A nanobody against a Knr4/Smi1-like domain

The target was a Knr4/Smi1-like domain-containing protein from Gemmataceae, possibly represented here by a single domain.

Target sequence: MELREVLRGDKHQWDGNTPISPVDLADLVVWSPALLPTEYLDLLRLSNGGHASLAGYPSYARIWPARAVIEYNRVYEIQQCVPGFVGFGDDGGEVLIGFDTRHDSPYPIRAVPFTPMEWSSAIDVADDFHEFIGRMLQRG

Its binding site combined a helical face bearing E71, Y72, V75 and Y76 with strand residues R62 and D90 and loop residues including W64, P65 and F114. The binder was a nanobody (VHH) that approached with all three of its complementarity-determining regions (CDRs).

Starting design: EVQLVESGGGLVQAGGSLRLSCVASGITINGLGMAWYRQPPGNERDWVATIYIGKIEYADSVKGRFTVSRDNAKNTLYLQMNSLEPEDTATYYCWDDLNEIWGQGTLVTVSS

Predicted complex (target, then binder):
């Protein structure tokens, strides 16, 4: 399923933002401690974050705009608390969603609660970003 | 549709206090990152404060005088401003990081 078709159509329960600016995209790439997945960057180029209902766990996800990714990883000290975890979203509550960069690309997607924020609390979400975003529910 | 509406601005004497509100609709405020900014007349928009889960950051110019809080039941972010100075005169805006939206602003004028 083409990402462009999923995000652009009204067939899926995606609520998005305007496309990422070139400056914000560059800042995100420079900031990131790991090489970010191409499909994730492509999503930001179409929609700088957004939110969706998903099949499985979590049943709802917010994908952060690039500025918030940089800010929240810093403010919540995510890499310090969970080395190798790069947060890019949350479940609408107090559970982070992110890339497990302890693995080679493609990175598994993990969920880590804000409290306690540590690997021992992590929950498997998806084998990679492609699988994760592919769980977006269709509109009825 | 997502909307932020500020209120509570007005004219106040130096040394006075004022409380601003930012009511969100179309989204639930859950506090990952919302902010207050202000734009003094003829100047650029300046950061005032940001509330996160478990912490709040303030600009040096307002520390000790301004307090951010929120009421999740009312879906509202607050800015309590004390010991106001004429330099605090500005249009105050709230900002939501996740939706990247601004409110329309509320004017605060501090007279000497």
């Amino acid at each position: 399923m083409e990402l462009r078709e999923v995000l652009r159509g009204d067939k899926h329960q995606w609520d998005g933002n305007t496309p990422i600016s070139p400056v914000d995209l560059a800042d995100l790439v420079v900031w990131s401690p790991a090489l970010l997945p191409t499909e994730y960057l492509d999503l930001l180029r179409l929609s700088n974050g957004g939110h969706a209902s998903l099949a499985g766990y979590p049943s709802y996800a917010r994908i952060w705009p690039a500025r918030a990714v940089i800010e929240y990883n810093r403010v919540y000290e995510i890499q310090q608390c969970v080395p190798g975890f790069v947060g890019f979203g949350d479940d609408g509550g107090e559970v982070l969603i992110g890339f497990d960069t302890r693995h080679d690309s493609p990175y598994p997607i993990r969920a880590v609660p804000f409290t306690p924020m540590e690997w021992s609390s992590a929950i498997d979400v998806a084998d990679d970003f492609h699988e994760f975003i592919g769980r977006m529910l269709q509109r009825g | 549709e997502v909307q932020l509406v500020e209120s509570g601005g007005g004219l106040v004497q130096a040394g006075g206090s004022l409380r601003l509100s930012c009511v969100a609709s179309g989204i639930t405020i859950n506090g990952l990152g919302m902010a207050w900014y202000r734009q003094p007349p003829g100047n650029e928009r300046d950061w005032v404060a940001t509330i996160y889960i478990g912490k709040i950051e303030y600009a040096d110019s307002v520390k000790g005088r301004f307090t951010v809080s929120r009421d999740n039941a009312k879906n509202t972010l607050y800015l309590q401003m004390n010991s106001l100075e004429p330099e605090d005169t500005a249009t105050y805006y709230c900002w939501d990081d996740l939706n990247e939206i601004w409110g329309q602003g509320t004017l605060v004028t501090v007279s000497s």

Residues are numbered sequentially along each chain, without an antibody numbering scheme. All structures and changes in binding came from computation, and none was measured. A script chose the substitutions, making each variant from the best design so far, called the baseline.

1. Y52A removed a CDR2 ring that lay against target E71, Y72, V75 and Y76, along with a hydrogen bond to E71. This substitution was expected to lower affinity for the target greatly. No reliable pose emerged, probably because a methyl group could not cover the helical face as tyrosine had.

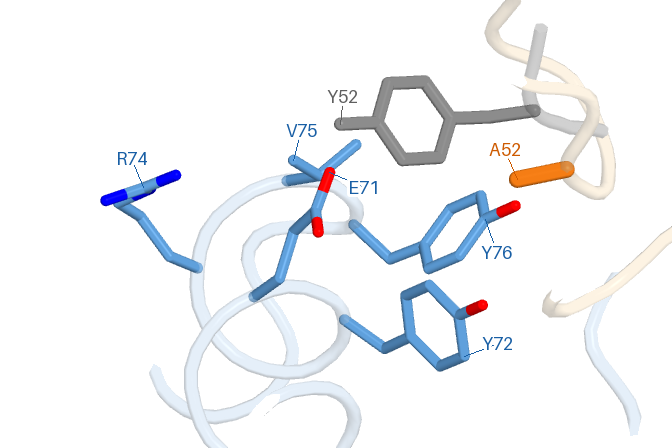
Binder Y52A, with the old side chain in gray, the new one in orange and target E71, Y72, V75 and Y76 in blue. In every panel, a dashed line is a polar contact in that particular model; the description keeps to bonds found in a majority of the models.

2. I53D and D97E were made together. In CDR2, I53 had rested on target Y76 and F114; in CDR3, D97 had hydrogen-bonded to target Y72 near the like-charged E71. The prediction for the pair was far worse binding. The complex could not be modelled with confidence. A carboxylate among aromatic rings was a plausible cause, although neither change was isolated.

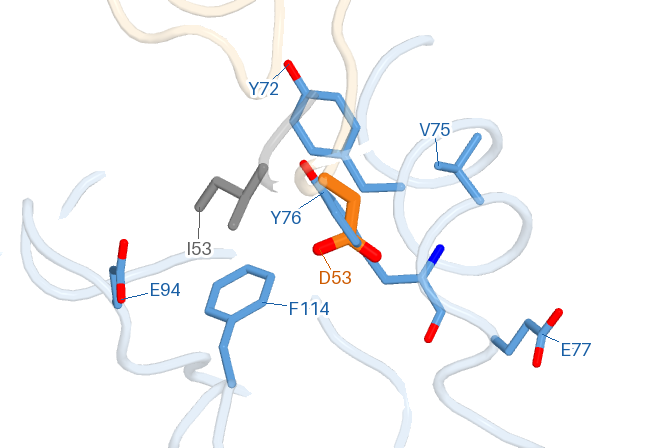
Binder I53D, overlaid on the baseline pose, near target Y76, E94 and F114.

3. N30A removed a CDR1 amide that hydrogen-bonded to target R62. After this substitution, the binder was predicted to hold the target about as tightly as the baseline, which was retained. Alanine only grazed target R62, G92 and G93, while binder I53 gained contact with target E94. The hydrogen bond appeared dispensable in this setting.

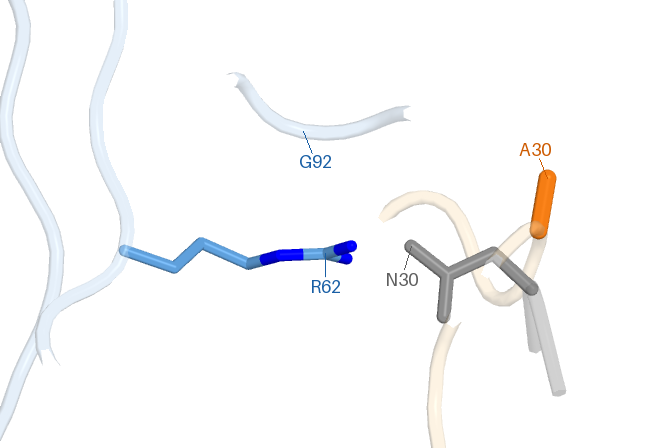
Binder N30A beside target R62 and G92.

4. K55R and L98R introduced two arginines. In CDR2, K55 had only brushed target V75, whereas L98 in CDR3 had nestled against target R62, W64 and Y72. The pair was flagged for a large predicted loss of affinity. No dependable pose was found. Positive charge beside target R62 may have been responsible, but the two effects could not be separated.

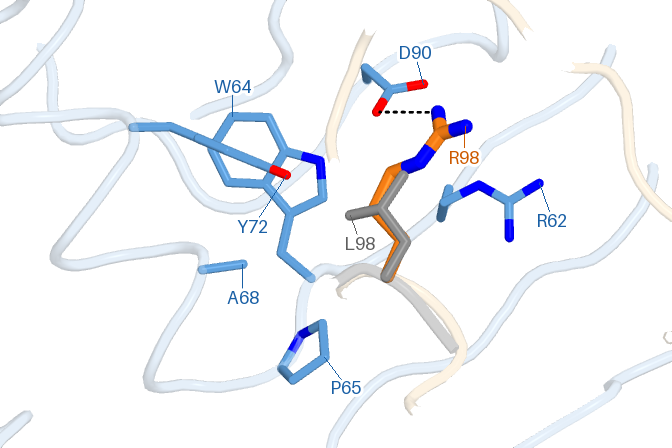
Binder L98R among target R62, W64, P65 and Y72.

5. L98S and E100L both altered CDR3. Binder L98 had contacted target R62, W64 and Y72, while E100 had touched target P65 and hydrogen-bonded to N48, close to the acidic D24. The variant was computed to bind more strongly than the baseline and replaced it. The serine hydrogen-bonded to target Y72, the new leucine lay against target N17 and P65, and binder N30 gained hydrogen bonds to target D90 and the G93 backbone. Relief of charge repulsion may have contributed, though neither substitution could be credited alone.

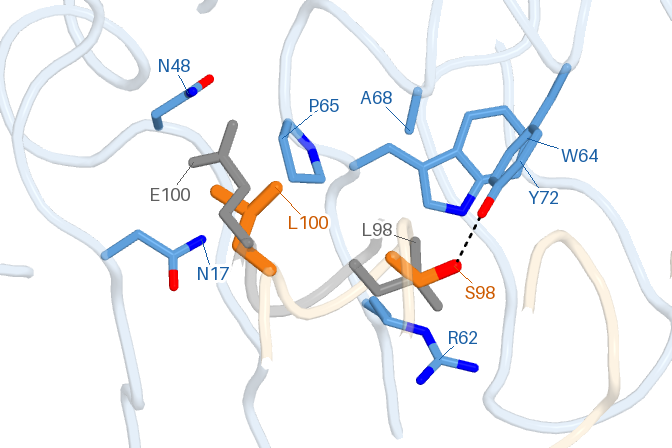
Binder L98S and E100L with target N17, N48, R62, P65 and Y72.

6. L32N replaced a CDR1 leucine seated among target W64, Y72, D90 and F114, its backbone hydrogen-bonded to Y76. The change was expected to lower affinity sharply. The binder could no longer be placed reliably. Since asparagine is close to leucine in size, the result suggested a need for nonpolar character here.

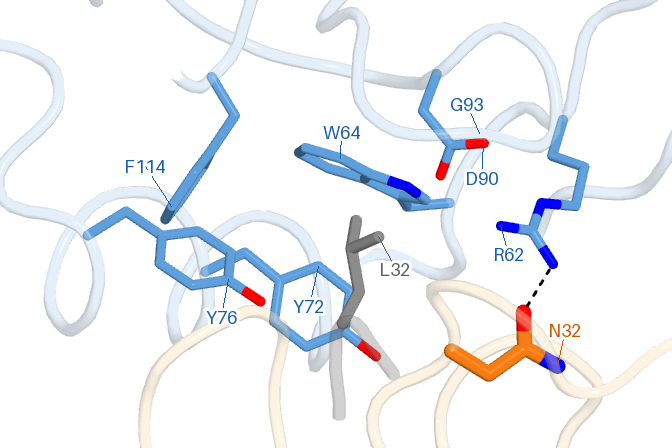
Binder L32N among target W64, Y72, Y76, D90 and F114.

7. N30V was combined with I53F. Binder N30 had hydrogen-bonded to target R62, D90 and G93, and binder I53 had touched target Y76, E94 and F114. The computed verdict was far worse, with no trustworthy pose. Lost polar bonds or crowding by the larger ring could each have accounted for it.

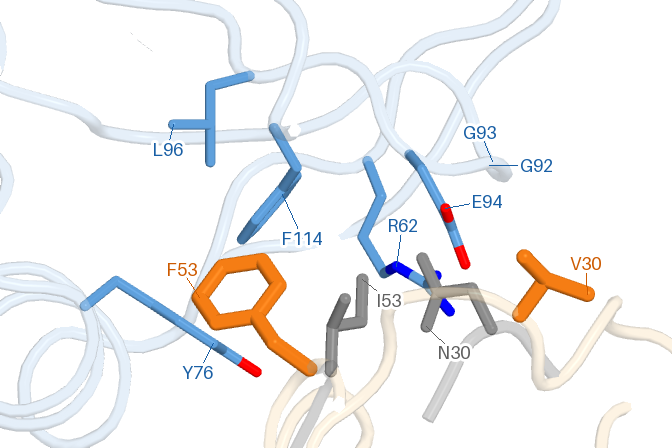
Binder I53F and N30V, overlaid on the baseline pose, with target R62, Y76, G93 and F114.

8. G31N added a side chain to a CDR1 glycine that scarcely met target Y76. Afterward, the binder was predicted to hold the target more tightly, and this variant became the baseline. The asparagine merely skimmed target Y76, G93 and E94, while binder N30 exchanged its hydrogen bonds to target D90 and G93 for one to Y72. Direct contacts did not explain the gain; a change in the loop's preferred shape was one possibility.

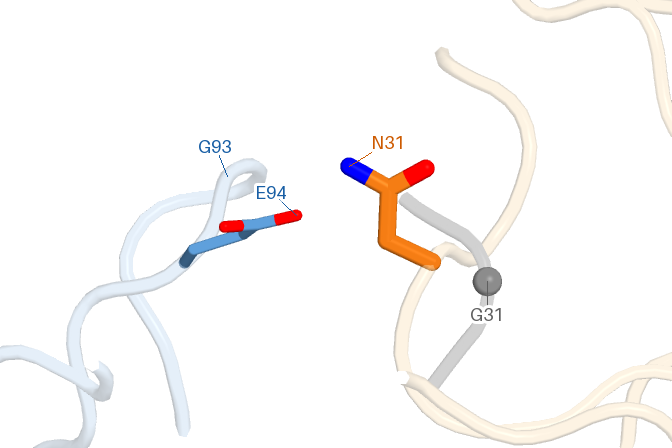
Binder G31N near target G93 and E94.

9. N31K and L32D placed opposite charges side by side in CDR1. Binder N31 had made only glancing contacts, while L32 had sat against target W64, Y72, Y76 and D90. The computation flagged a severe loss of affinity and yielded no credible pose. Burying aspartate among aromatic rings and beside target D90 was the likelier problem, consistent with L32N, although the lysine could have contributed.

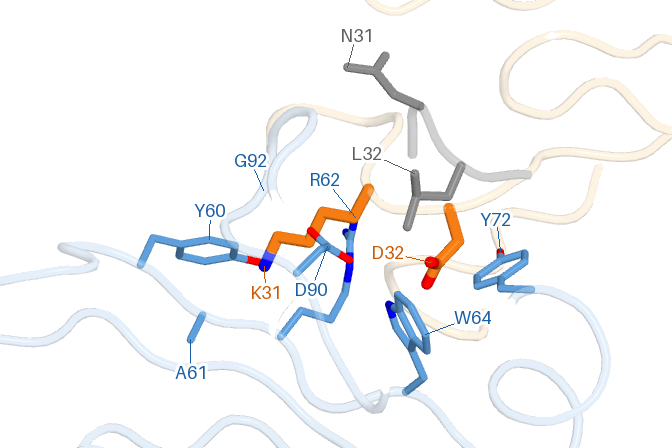
Binder L32D and N31K, overlaid on the baseline pose, with target R62, W64, Y72 and D90.

10. T28V exchanged a hydroxyl for a methyl group on a CDR1 residue just within reach of target R62. As modelled, the variant bound less strongly than the baseline. Valine remained peripheral, near target R62 and G92. Binder N30 lost its hydrogen bond to target R62, while the backbone of binder G33 gained one to target Y72, so the cost was probably indirect.

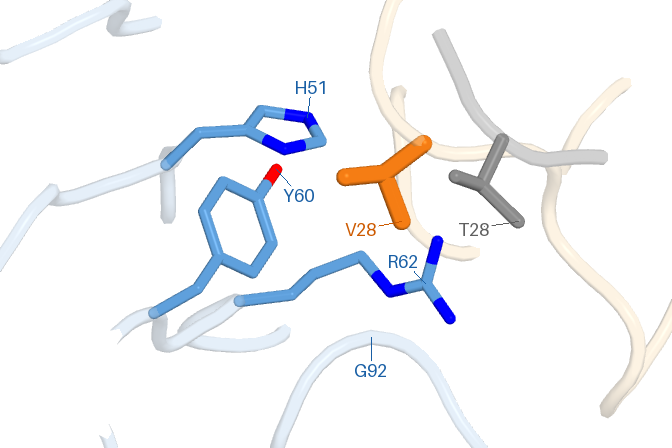
Binder T28V near target H51, Y60, R62 and G92.

11. N99Y and L100S changed neighbors in CDR3. Binder N99 had lightly touched target N17, H51 and R62, and binder L100 had rested on target N17 and P65. Together the substitutions were expected to lower affinity. Tyrosine lay against target H51 and R62 and hydrogen-bonded to Y60, but serine kept little of the leucine's contact. That loss may have outweighed the new interactions.

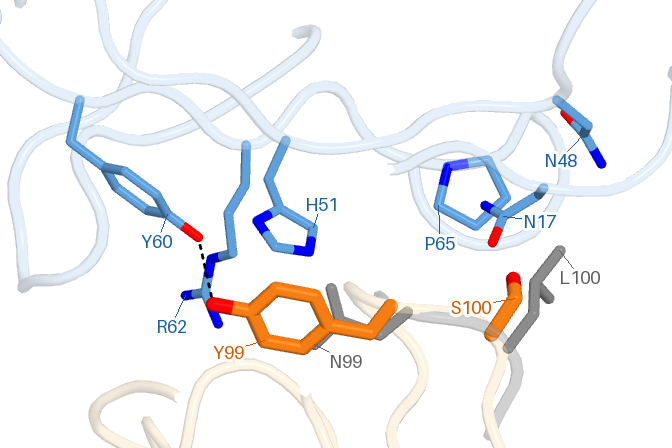
Binder N99Y and L100S with target N17, H51, Y60, R62 and P65.

12. I53L moved the branch point of a side chain fitted against target Y76, E94 and F114. The predicted result was weaker binding. Leucine kept the contacts with target E94 and F114 but lost Y76, including the backbone hydrogen bond. The pose shifted, with binder Y37 and T50 bonding to target E71 and binder N30 releasing target R62 and Y72. Shape therefore seemed to matter here as well as hydrophobicity.

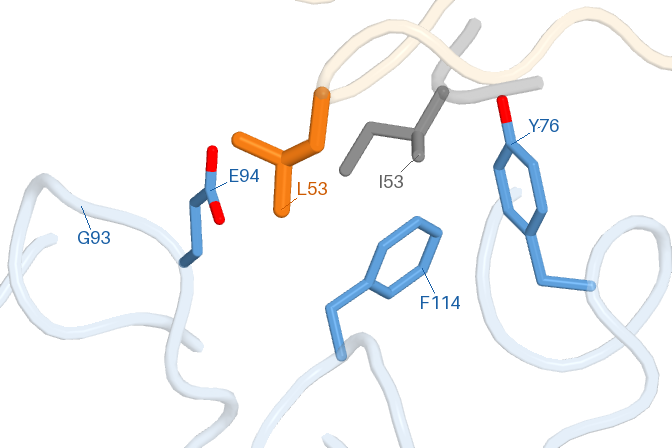
Binder I53L beside target Y76, G93, E94 and F114.

13. K55I replaced a CDR2 lysine in marginal contact with target V75. After the change, the binder was predicted to hold the target more loosely than the baseline did. Isoleucine settled against target V75, and binder Y52 and S98 gained contacts with target Y72, yet binder N30 lost its hydrogen bonds to target R62 and Y72. Closer local packing may have come at the expense of CDR1.

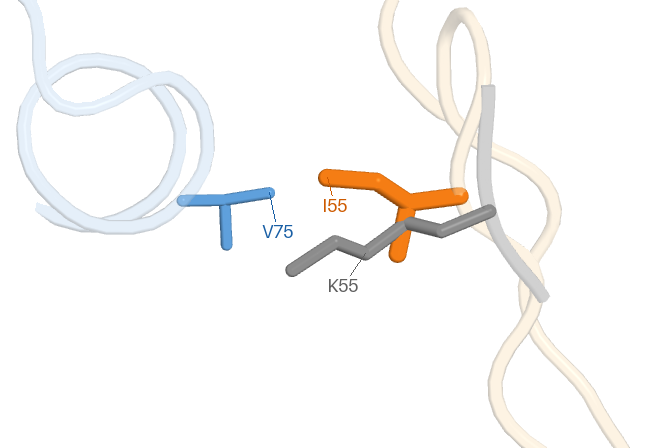
Binder K55I beside target V75.

14. T50D and Y52R both changed CDR2. Binder T50 had hardly reached target E71, whereas Y52 had hydrogen-bonded to it and covered target V75 and Y76. A large affinity loss was flagged in the prediction. Arginine formed a salt bridge with target E71 but lost V75, and aspartate brought a like charge near the same glutamate. The salt bridge apparently could not repay the missing ring, the added repulsion, or both.

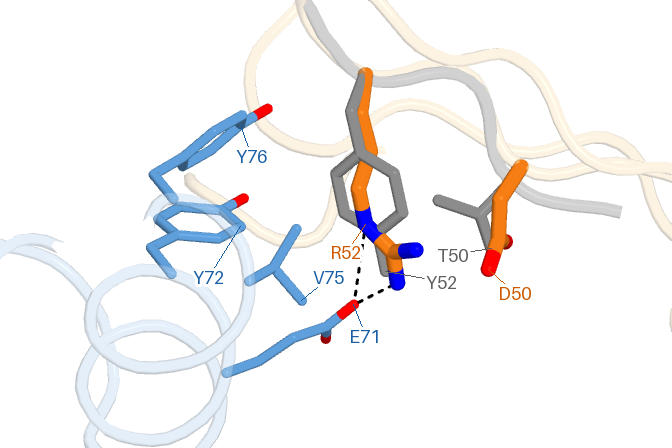
Binder Y52R and T50D facing target E71, Y72, V75 and Y76.

15. Y52V put a small branched side chain in place of the tyrosine spanning target E71, V75 and Y76. The variant was computed to bind far less strongly than the baseline, and its pose was uncertain. Together with Y52A, this suggested that nonpolar character alone could not replace the reach and flat face of the ring.

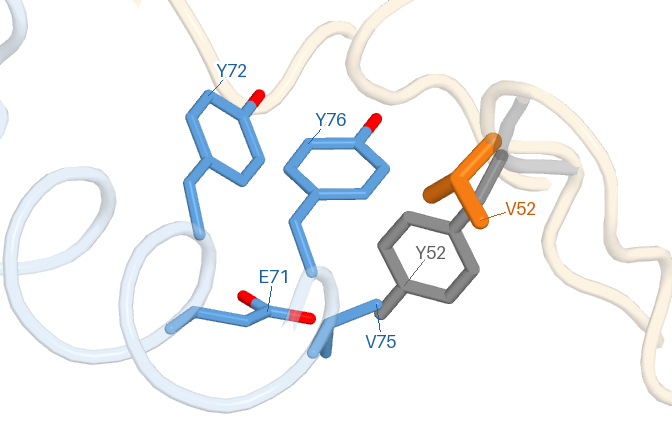
Binder Y52V facing target E71, Y72, V75 and Y76.

16. S98F enlarged the CDR3 serine that touched target R62 and hydrogen-bonded to Y72. The substitution was expected to raise affinity and was carried forward. Phenylalanine spread across target G50, H51, R62, W64 and P65. Binder Y52 also regained contact with target Y72, and binder E57 formed a salt bridge with target R74. The ring probably filled space that serine had left empty.

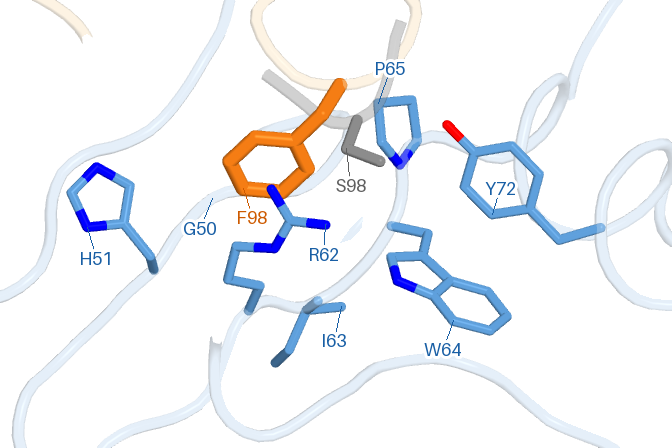
Binder S98F among target G50, H51, R62, W64 and P65.

17. D97W replaced a CDR3 aspartate that now only skirted target P65, A68 and Y72. The computed call was far worse. Tryptophan lay against target R67, A68 and E71, so the added contacts did not explain the loss. Aspartate may have been supporting the conformation of its own loop.

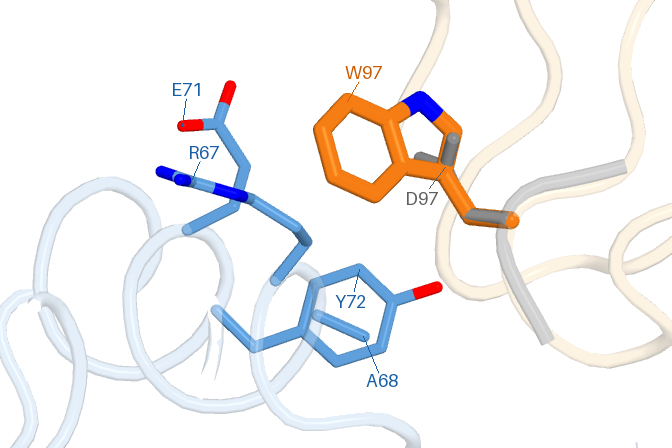
Binder D97W near target R67, A68, E71 and Y72.

18. D97N neutralized the same aspartate, at the fringe of target P65, A68 and Y72, while preserving its size. The binder was then predicted to hold the target much more loosely than the baseline did. Asparagine hydrogen-bonded to target E71, but binder N30 lost its bond to target Y72 and binder L32 left target F114. Since bulk could not be the cause, the carboxylate itself seemed to help position the loops.

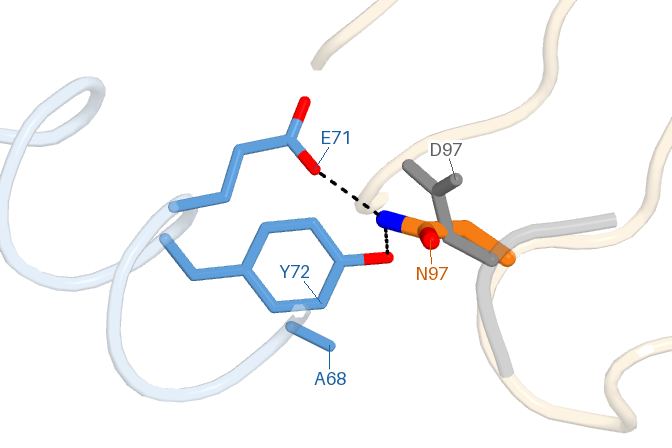
Binder D97N near target A68, E71 and Y72.

The best design was variant 16, which carried G31N, L98F (by way of serine) and E100L. It was predicted to bind far better than the starting design, and its interface was modelled with confidence.

Final design: EVQLVESGGGLVQAGGSLRLSCVASGITINNLGMAWYRQPPGNERDWVATIYIGKIEYADSVKGRFTVSRDNAKNTLYLQMNSLEPEDTATYYCWDDFNLIWGQGTLVTVSS

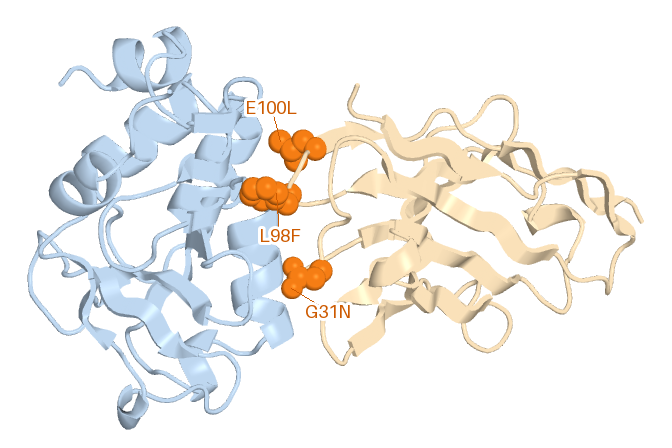
The final complex, with the target in pale blue, the binder in pale orange and side chains that differ from the start as orange spheres.

The predictions favored a binder that covered the target's aromatic surface with closely fitted, largely nonpolar side chains. This meant leucine at binder position 32 among target W64, Y72, Y76 and F114, tyrosine at 52 across the helix, and isoleucine at 53 against target Y76 and F114. The backbones of binder L32 and I53 also hydrogen-bonded to target Y76. In CDR3, phenylalanine was preferred to serine at 98, and leucine at 100 suited target N17 and P65, although that position was only changed in pairs.

Around this core, the predictions favored keeping the binder's polar residues: T28, N31, K55 and especially D97, despite their modest contacts. Binder N30 and E57 supplied polar links to the target, and several weaker variants lost N30 hydrogen bonds, though alanine had been tolerated there in the starting design. The changes to avoid were polar side chains at 32, small ones at 52, reshaping at 53, any of the tested replacements at 97 and, on the evidence of paired substitutions, new charges in the core. An added hydrogen bond or salt bridge did not by itself signal better predicted binding.